# Nanobody mutations against a DUF3558 domain-containing protein

The target is a DUF3558 domain-containing protein from Nonomuraea.

Target sequence: MRRLAPAILTLALAACGAGPPAVDAGGPTGGPTGAPPGPSPSPAPIGPSMSCGSVPVTITYVPEGLSRGPRFGRIKSLTRPLEVHGLSWRGAGEELRVGVVCGVHSAERFATLVTRSSLVAHHGKPALHWRTRGDVRNFMWLERPGTAVYVAATPGLARELAEIADGVTP

Starting nanobody, numbered sequentially: EVQLVESGGGLVQPGGSLTLSCAASGSTSGISIMAWYRQAPGKKRELVAGITDNLIAFSMDSVKGRFTISRDNAKNSVYLQMNSLRAEDTAVYYCAARGLYDWLLFYWGQGTLVTVSS

Here is the predicted structure of the unmutated complex.
């Protein structure tokens, strides 16, 4: 079972589900600690979702004060064009983006997707982090063959990045 | 802090095999990924293979099928099994590790030379 039961995640469209303030999560490497008993059927995660195929990932945490923004379909940092399905949130001059990057079926192909990135791990999966113009923090991990997950946050949201990434559930 | 010490480099004939070892010491519980890089004379340092703390391993296309990375978490060690060696594999090989708490810190070993020639 994944860490969080989605029952706390009645996501209102405009980040209304993001109860606590930004957590002071530690290092970006390895992602937030994380980490859930009983043999009840696990409810499906509730929240916006996206997929590269039939199996979606679900966004279970968006910081307070953000409203749904436009979709996006490109990540400029990628070394080649790949299919991207993304959602954004905006508020108070800040932006959060979460998406899936499709068509990456192996860790070795994944590791070359972003020039000048740092190779790290997210819950034991290969991951990349890098910065772009305006000190935007970018984080991506290979969730499974065919699906990488991308998260980006403007500087005022940078401390939220780890919790946001941990809240994107397969 | 983490210290990385490579060993196992040397001179080998084309088609031969060699195993590189990298022992990590210090605050090793924080290592999330380990990797091997190489730098041939006059070339940029390039990634060869990587392995996560959950043992998800990969080798880059230039060595795939010939080089295999493995990791022994109990010994804090990573290995590179190098088979079917070619002259273009001649390089200094570096062990690298990334800590859990600082995405900008990369730990490097001193490097071990592999020479593939008759």
């Amino acid at each position: 079972m994944r860490r969080l039961a989605p029952a706390i995640l009645t996501l209102a469209l405009a980040a209304c589900g993001a109860g606590p303030p930004a957590v002071d999560a530690g290092g970006p490497t390895g992602g937030p600690t994380g980490a859930p008993p009983g043999p009840s059927p696990s409810p499906a995660p509730i929240g916006p979702s996206m997929s590269c195929g039939s199996v979606p990932v679900t966004i279970t945490y968006v910081p307070e004060g953000l409203s749904r923004g436009p979709r996006f379909g490109r990540i400029k940092s990628l070394t080649r064009p790949l299919e991207v399905h993304g959602l954004s949130w905006r508020g108070a001059g800040e932006e959060l983006r979460v998406g899936v990057v499709c068509g990456v079926h192996s860790a070795e192909r994944f590791a070359t997707l972003v020039t000048r990135s740092s190779l790290v791990a997210h819950h034991g999966k290969p991951a990349l982090h890098w910065r772009t113009r305006g000190d935007v923090r970018n984080f991506m991990w290979l969730e499974r063959p065919g699906t990488a997950v991308y998260v980006a946050a403007t500087p005022g949201l940078a401390r939220e990045l780890a919790e946001i990434a941990d809240g994107v559930t397969p | 802090e983490v210290q990385l010490v490579e060993s196992g480099g040397g001179l080998v004939q084309p088609g031969g095999s060699l195993t590189l070892s990298c022992a990590a010491s210090g605050s090793t519980s924080g290592i999330s990924i380990m990797a091997w890089y190489r730098q041939a004379p006059g070339k940029k340092r390039e990634l060869v293979a990587g392995i996560t703390d959950n043992l998800i391993a990969f080798s880059m296309d230039s060595v795939k099928g010939r080089f295999t990375i493995s990791r022994d978490n109990a010994k804090n060690s990573v290995y590179l099994q190098m088979n079917s060696l070619r002259a273009e594999d001649t390089a200094v090989y570096y062990c690298a590790a990334r800590g859990l708490y600082d995405w900008l810190l990369f730990y490097w070993g001193q490097g071990t030379l592999v020479t593939v020639s008759s």

All structures and effects described here are computed predictions, and none has been confirmed by experiment.

## CDR contacts with the target's strands

Step 1 makes T52N and W103L in the starting nanobody, and the predicted effect is strongly negative. Originally, T52 in CDR2 hydrogen-bonds to the backbone of target G124, and W103 in CDR3 lies against target H129, F139 and L161. The variant cannot be placed reliably, so the start remains the running best.

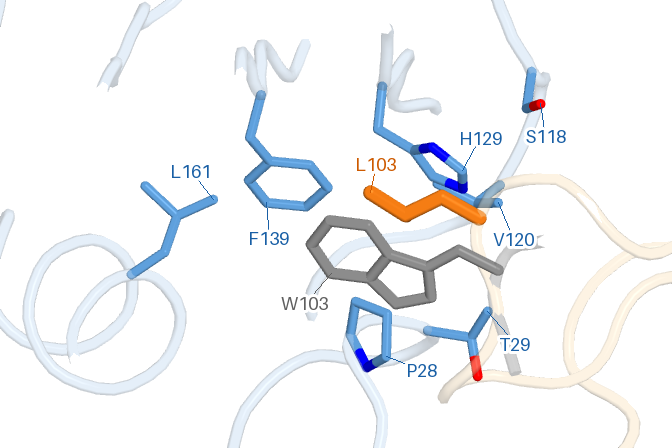
W103L overlaid on the earlier pose near target H129, F139 and L161, with the old side chain gray, the new one orange and target residues blue. Here and below, any dashes link polar atoms that lie close in one sampled model; some don't hold up in repeat predictions, and the text doesn't count them.

Step 2, S32I with I33W in CDR1, is predicted to bind far worse. S32 normally meets target A121, and I33 meets target L119 and V120. Larger side chains may crowd this strand, though no dependable pose emerges to show it.

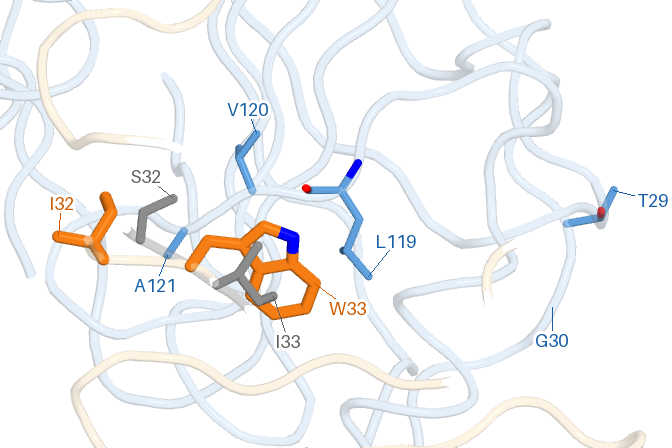
S32I and I33W beside target L119, V120 and A121.

Step 3 combines Y101M and L104D in CDR3, with a positive predicted effect. Y101 has no stable partner, whereas M101 reaches target F139 and A162. L104 only grazes target R131, whereas D104 forms a salt bridge with it. Both the flexible nonpolar chain and the complementary charge plausibly help, and both enter the running best.

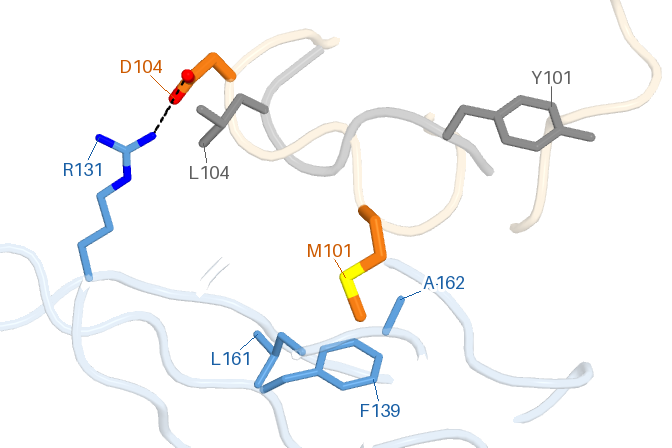
Y101M and L104D near target R131, F139 and A162, with the old binder overlaid on the new pose.

## CDR2 beside the target's helix and loop

In step 4, F58I with D104E is predicted to bind worse. I58 keeps the ring's partners, target A107, E108, A111 and L119, and adds P126. E104 pairs with both target R131 and R137, while binder M60 loses target A111. These contacts do not readily explain the decline, and neither mutation is kept.

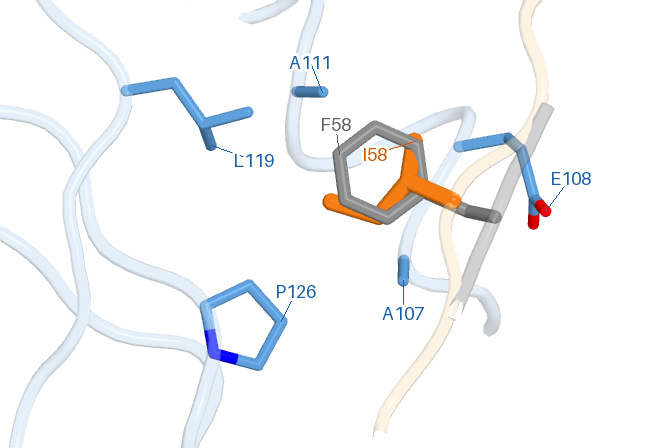
F58I among target A107, E108, A111, L119 and P126.

Step 5 tries D53N and I56F, leaving predicted binding about the same. Position 53 skims target G124 either way. F56 retains target P126 and trades K125 for A107, perhaps an even exchange of nonpolar contact. The running best stands.

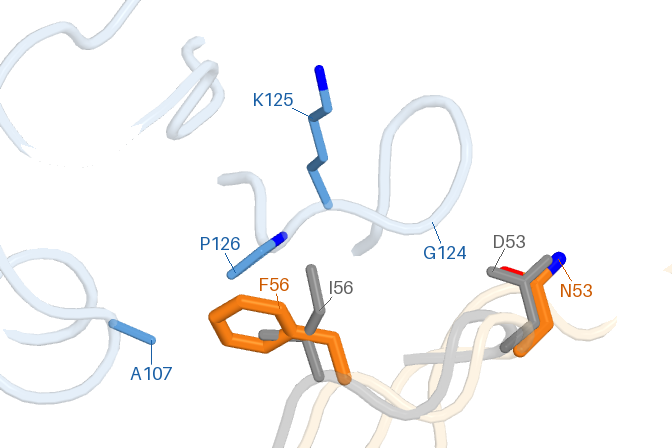
D53N and I56F near target A107, G124, K125 and P126.

## CDR1 and the CDR3 tryptophan

For step 6, S32W with M101Y, the predicted effect is strongly negative. W32 still touches target A121 but lacks serine's hydrogen bond to its backbone. Y101 gives up methionine's contacts with target F139 and A162, and the nanobody shifts, possibly to accommodate the bulky tryptophan.

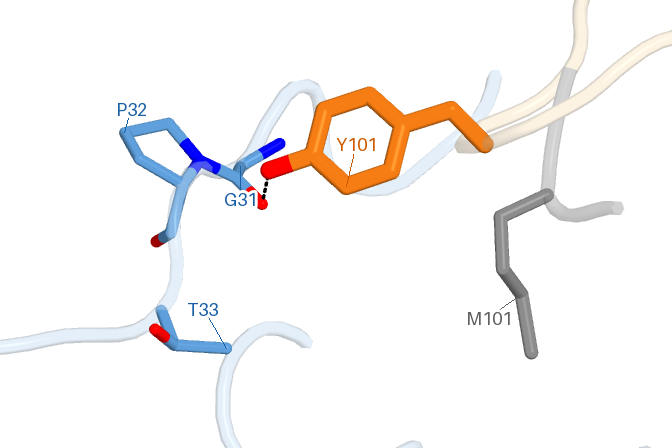
M101Y near target G31, P32 and T33, with the old binder overlaid on the new pose.

Step 7 pairs I56H with W103L and is predicted to bind far worse. In the running best, I56 rests against target K125 and P126, while W103 spans target H129, W130, R137, N138, F139 and L161. Leucine probably cannot cover so broad a patch, but the variant has no trustworthy pose, and I56H may share the blame.

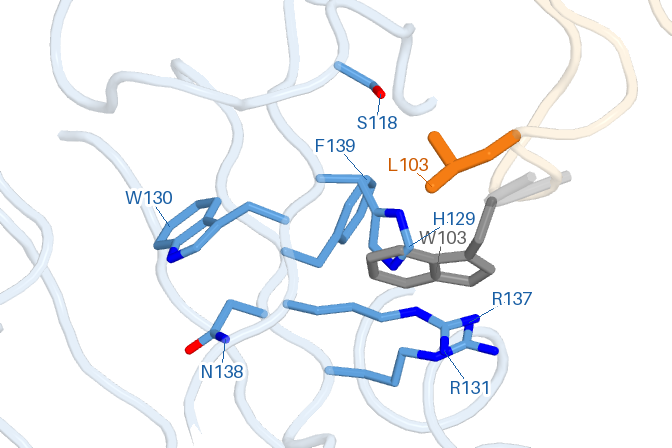
W103L beside target H129, W130, R137, N138 and F139.

With S32V and W103S, step 8 also has a large negative predicted effect. Valine has no hydroxyl to bond with the backbone of target A121, and the small S103 keeps none of tryptophan's contacts. The salt bridge from D104 to target R131 disappears too, suggesting that W103 may help position its neighbor.

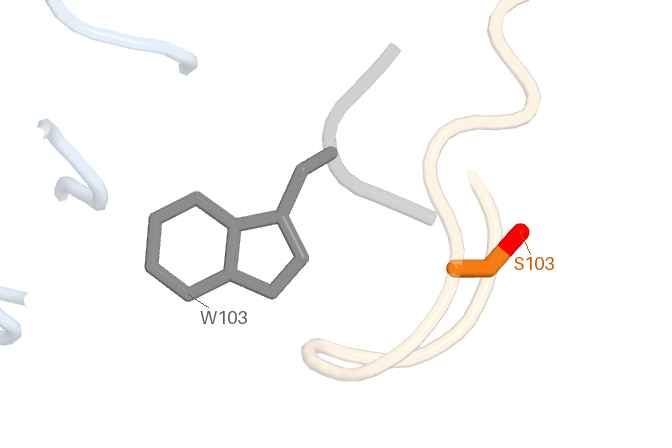
W103S with the old binder overlaid on the new pose and no target residue close enough to draw.

## Around target G124

Step 9 introduces T52I, R98K and D102L, and predicted binding is far worse. Beforehand, T52 bonds to the backbone of target G124, R98 leans on target V120, and D102 brushes target H129. Isoleucine removes threonine's hydroxyl, but with simultaneous mutations and no reliable pose, the cause stays open.

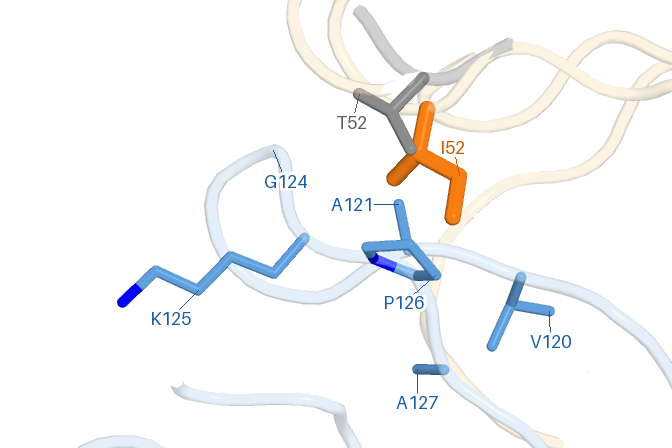
T52I overlaid on the earlier pose near target A121, G124, K125 and P126.

The predicted effect of step 10, T52P with D104E, is strongly negative. P52 stays against target K125 and P126 but loses A121 and the hydrogen bond to G124. Binder N54 also leaves target G124. Since E104 preserves the bridge to target R131, proline seems the likelier cause. The running best still comes from step 3.

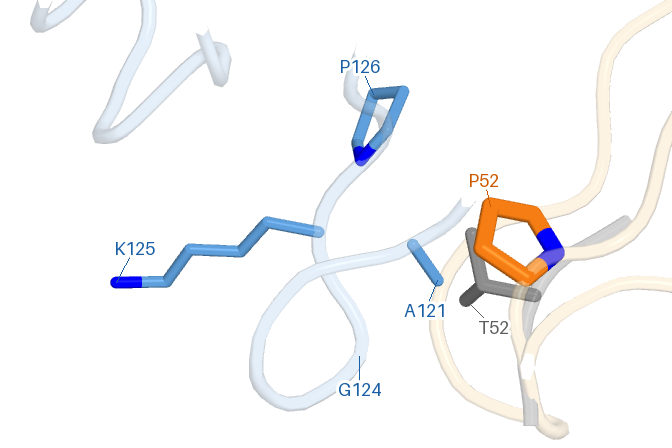
T52P beside target A121, G124, K125 and P126.

## The CDR3 flanks and CDR1

Step 11 makes G99K and M101Y, and the variant is predicted to bind better. In a shifted pose, Y101 hydrogen-bonds to target H122 and D166 while touching A162, a polar role that methionine fills poorly. G99 lightly touches target V120, whereas K99 has no lasting partner and might act through loop shape. Both mutations are carried forward.

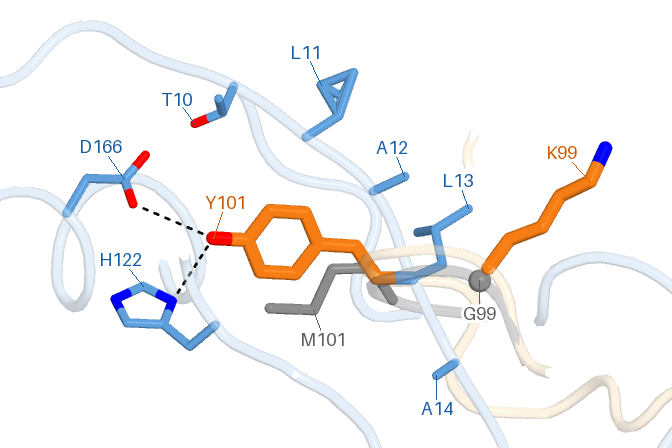
G99K and M101Y with target H122, D166 and T10 through A14, the old binder overlaid on the new pose.

Step 12 brings S32D, L100G and F106A, with a positive predicted effect. The old side chains make only glancing contact with the target strand from S118 to A121. As the pose moves again, D32 settles against target A121, while G100 and A106 hold no stable contact. The contacts explain little, but all three mutations join the running best.

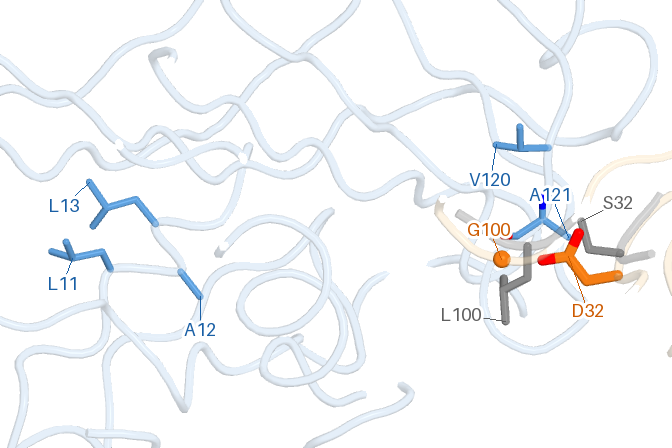
S32D and L100G near target V120, A121 and L11 through L13.

## The CDR2 tip and central CDR3

N54R with I56G, in step 13, is predicted to bind worse. R54 gains a backbone hydrogen bond to target G124 but brings positive charge close to target K125. G56 loses isoleucine's hold on target K125 and P126. Repulsion, lost packing or both may outweigh the new bond.

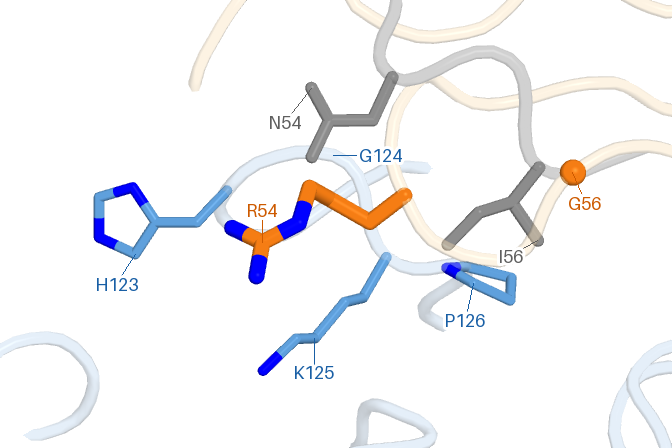
N54R and I56G beside target H123, G124, K125 and P126.

Step 14 tests D53L and W103Q, and the predicted effect is strongly negative. Position 53 loses only a faint touch on target G124, whereas Q103 reduces tryptophan's broad footprint to a brush with target H129. Losing the ring is the more plausible cause, and the running best is unchanged.

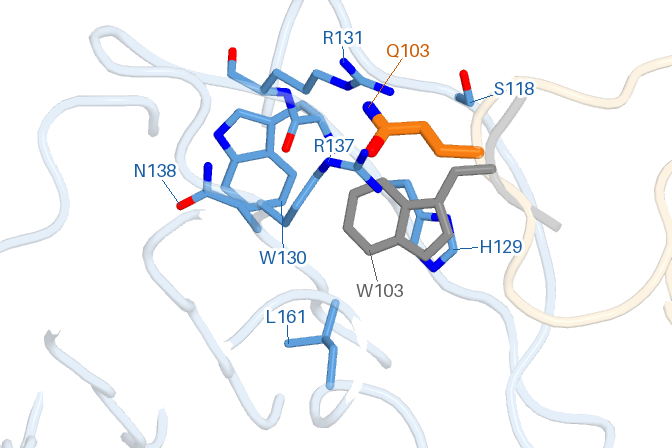
W103Q among target H129, W130, R137, N138 and L161.

## Around target V120 and A121

Step 15 applies the reversions D32S and G100L and is predicted to bind better. S32 regains the hydrogen bond to the backbone of target A121. L100 lies against target V120 and F139, nonpolar surface that glycine cannot reach. This becomes the running best. It differs from step 11 only by F106A, which points to that mutation as the useful part of step 12.

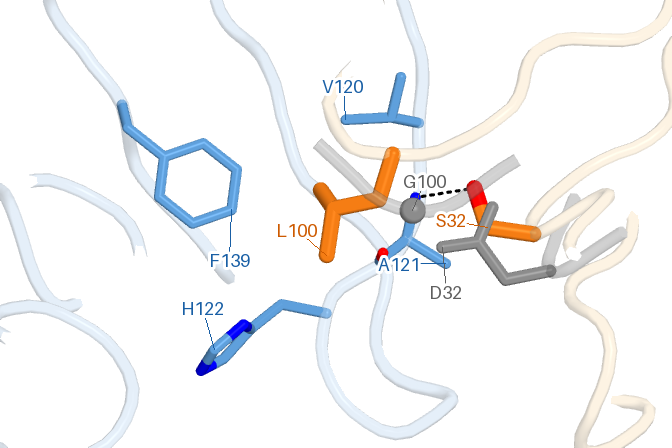
D32S and G100L near target V120, A121, H122 and F139.

Step 16 combines N54G, L100R and D104G, with an essentially neutral predicted effect. G54 loosens the contact with target G124, and G104 loses the bridge to target R131. R100 leaves target V120 and F139 for H122 and a salt bridge with D166, which may offset those losses. The mutations are not kept.

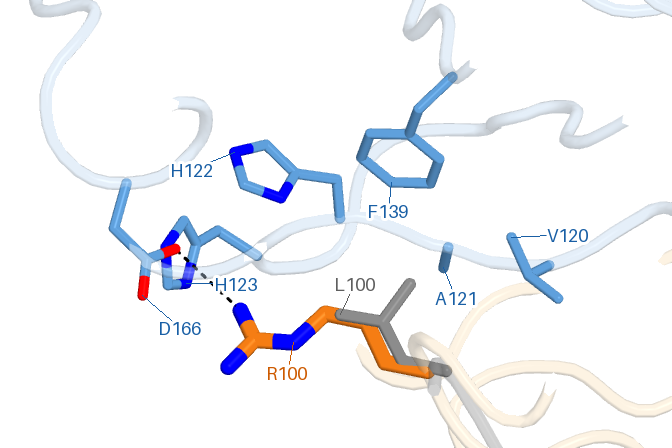
L100R among target V120, H122, F139 and D166.

## The whole interface

The best design overall comes from step 15. It differs from the start by G99K, L104D and F106A, and is predicted to bind far better, with a confidently modelled interface.

Final sequence: EVQLVESGGGLVQPGGSLTLSCAASGSTSGISIMAWYRQAPGKKRELVAGITDNLIAFSMDSVKGRFTISRDNAKNSVYLQMNSLRAEDTAVYYCAARKLYDWDLAYWGQGTLVTVSS

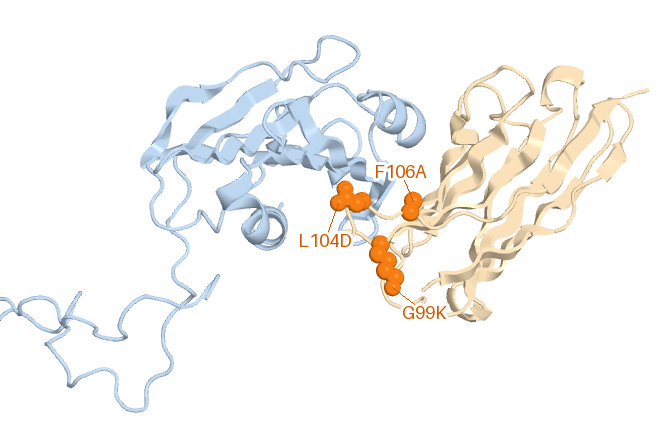
The final complex, with the target pale blue, the binder pale orange and side chains that differ from the start as orange spheres.

In CDR3, the predictions favor tryptophan at 103, against target H129, R137, N138 and L161. Every variant replacing it fares far worse, although each also carries another mutation. Nearby, they favor aspartate at 104 facing target R131, leucine at 100 over target V120 and F139, and alanine over phenylalanine at 106. K99 and Y101 are supported as a pair, and a variant bridging to target D166 instead of R131 does about equally well.

In CDR1 and CDR2, they favor small hydroxyl side chains at 32 and 52, bonding to the backbone of target A121 and G124. Nonpolar I33, I56 and F58 cover the surrounding strands and helix. The predictions discourage bulk at 32 and 33, replacing T52, shrinking W103, and combining positive charge near target K125 with loss of the side chain at 56.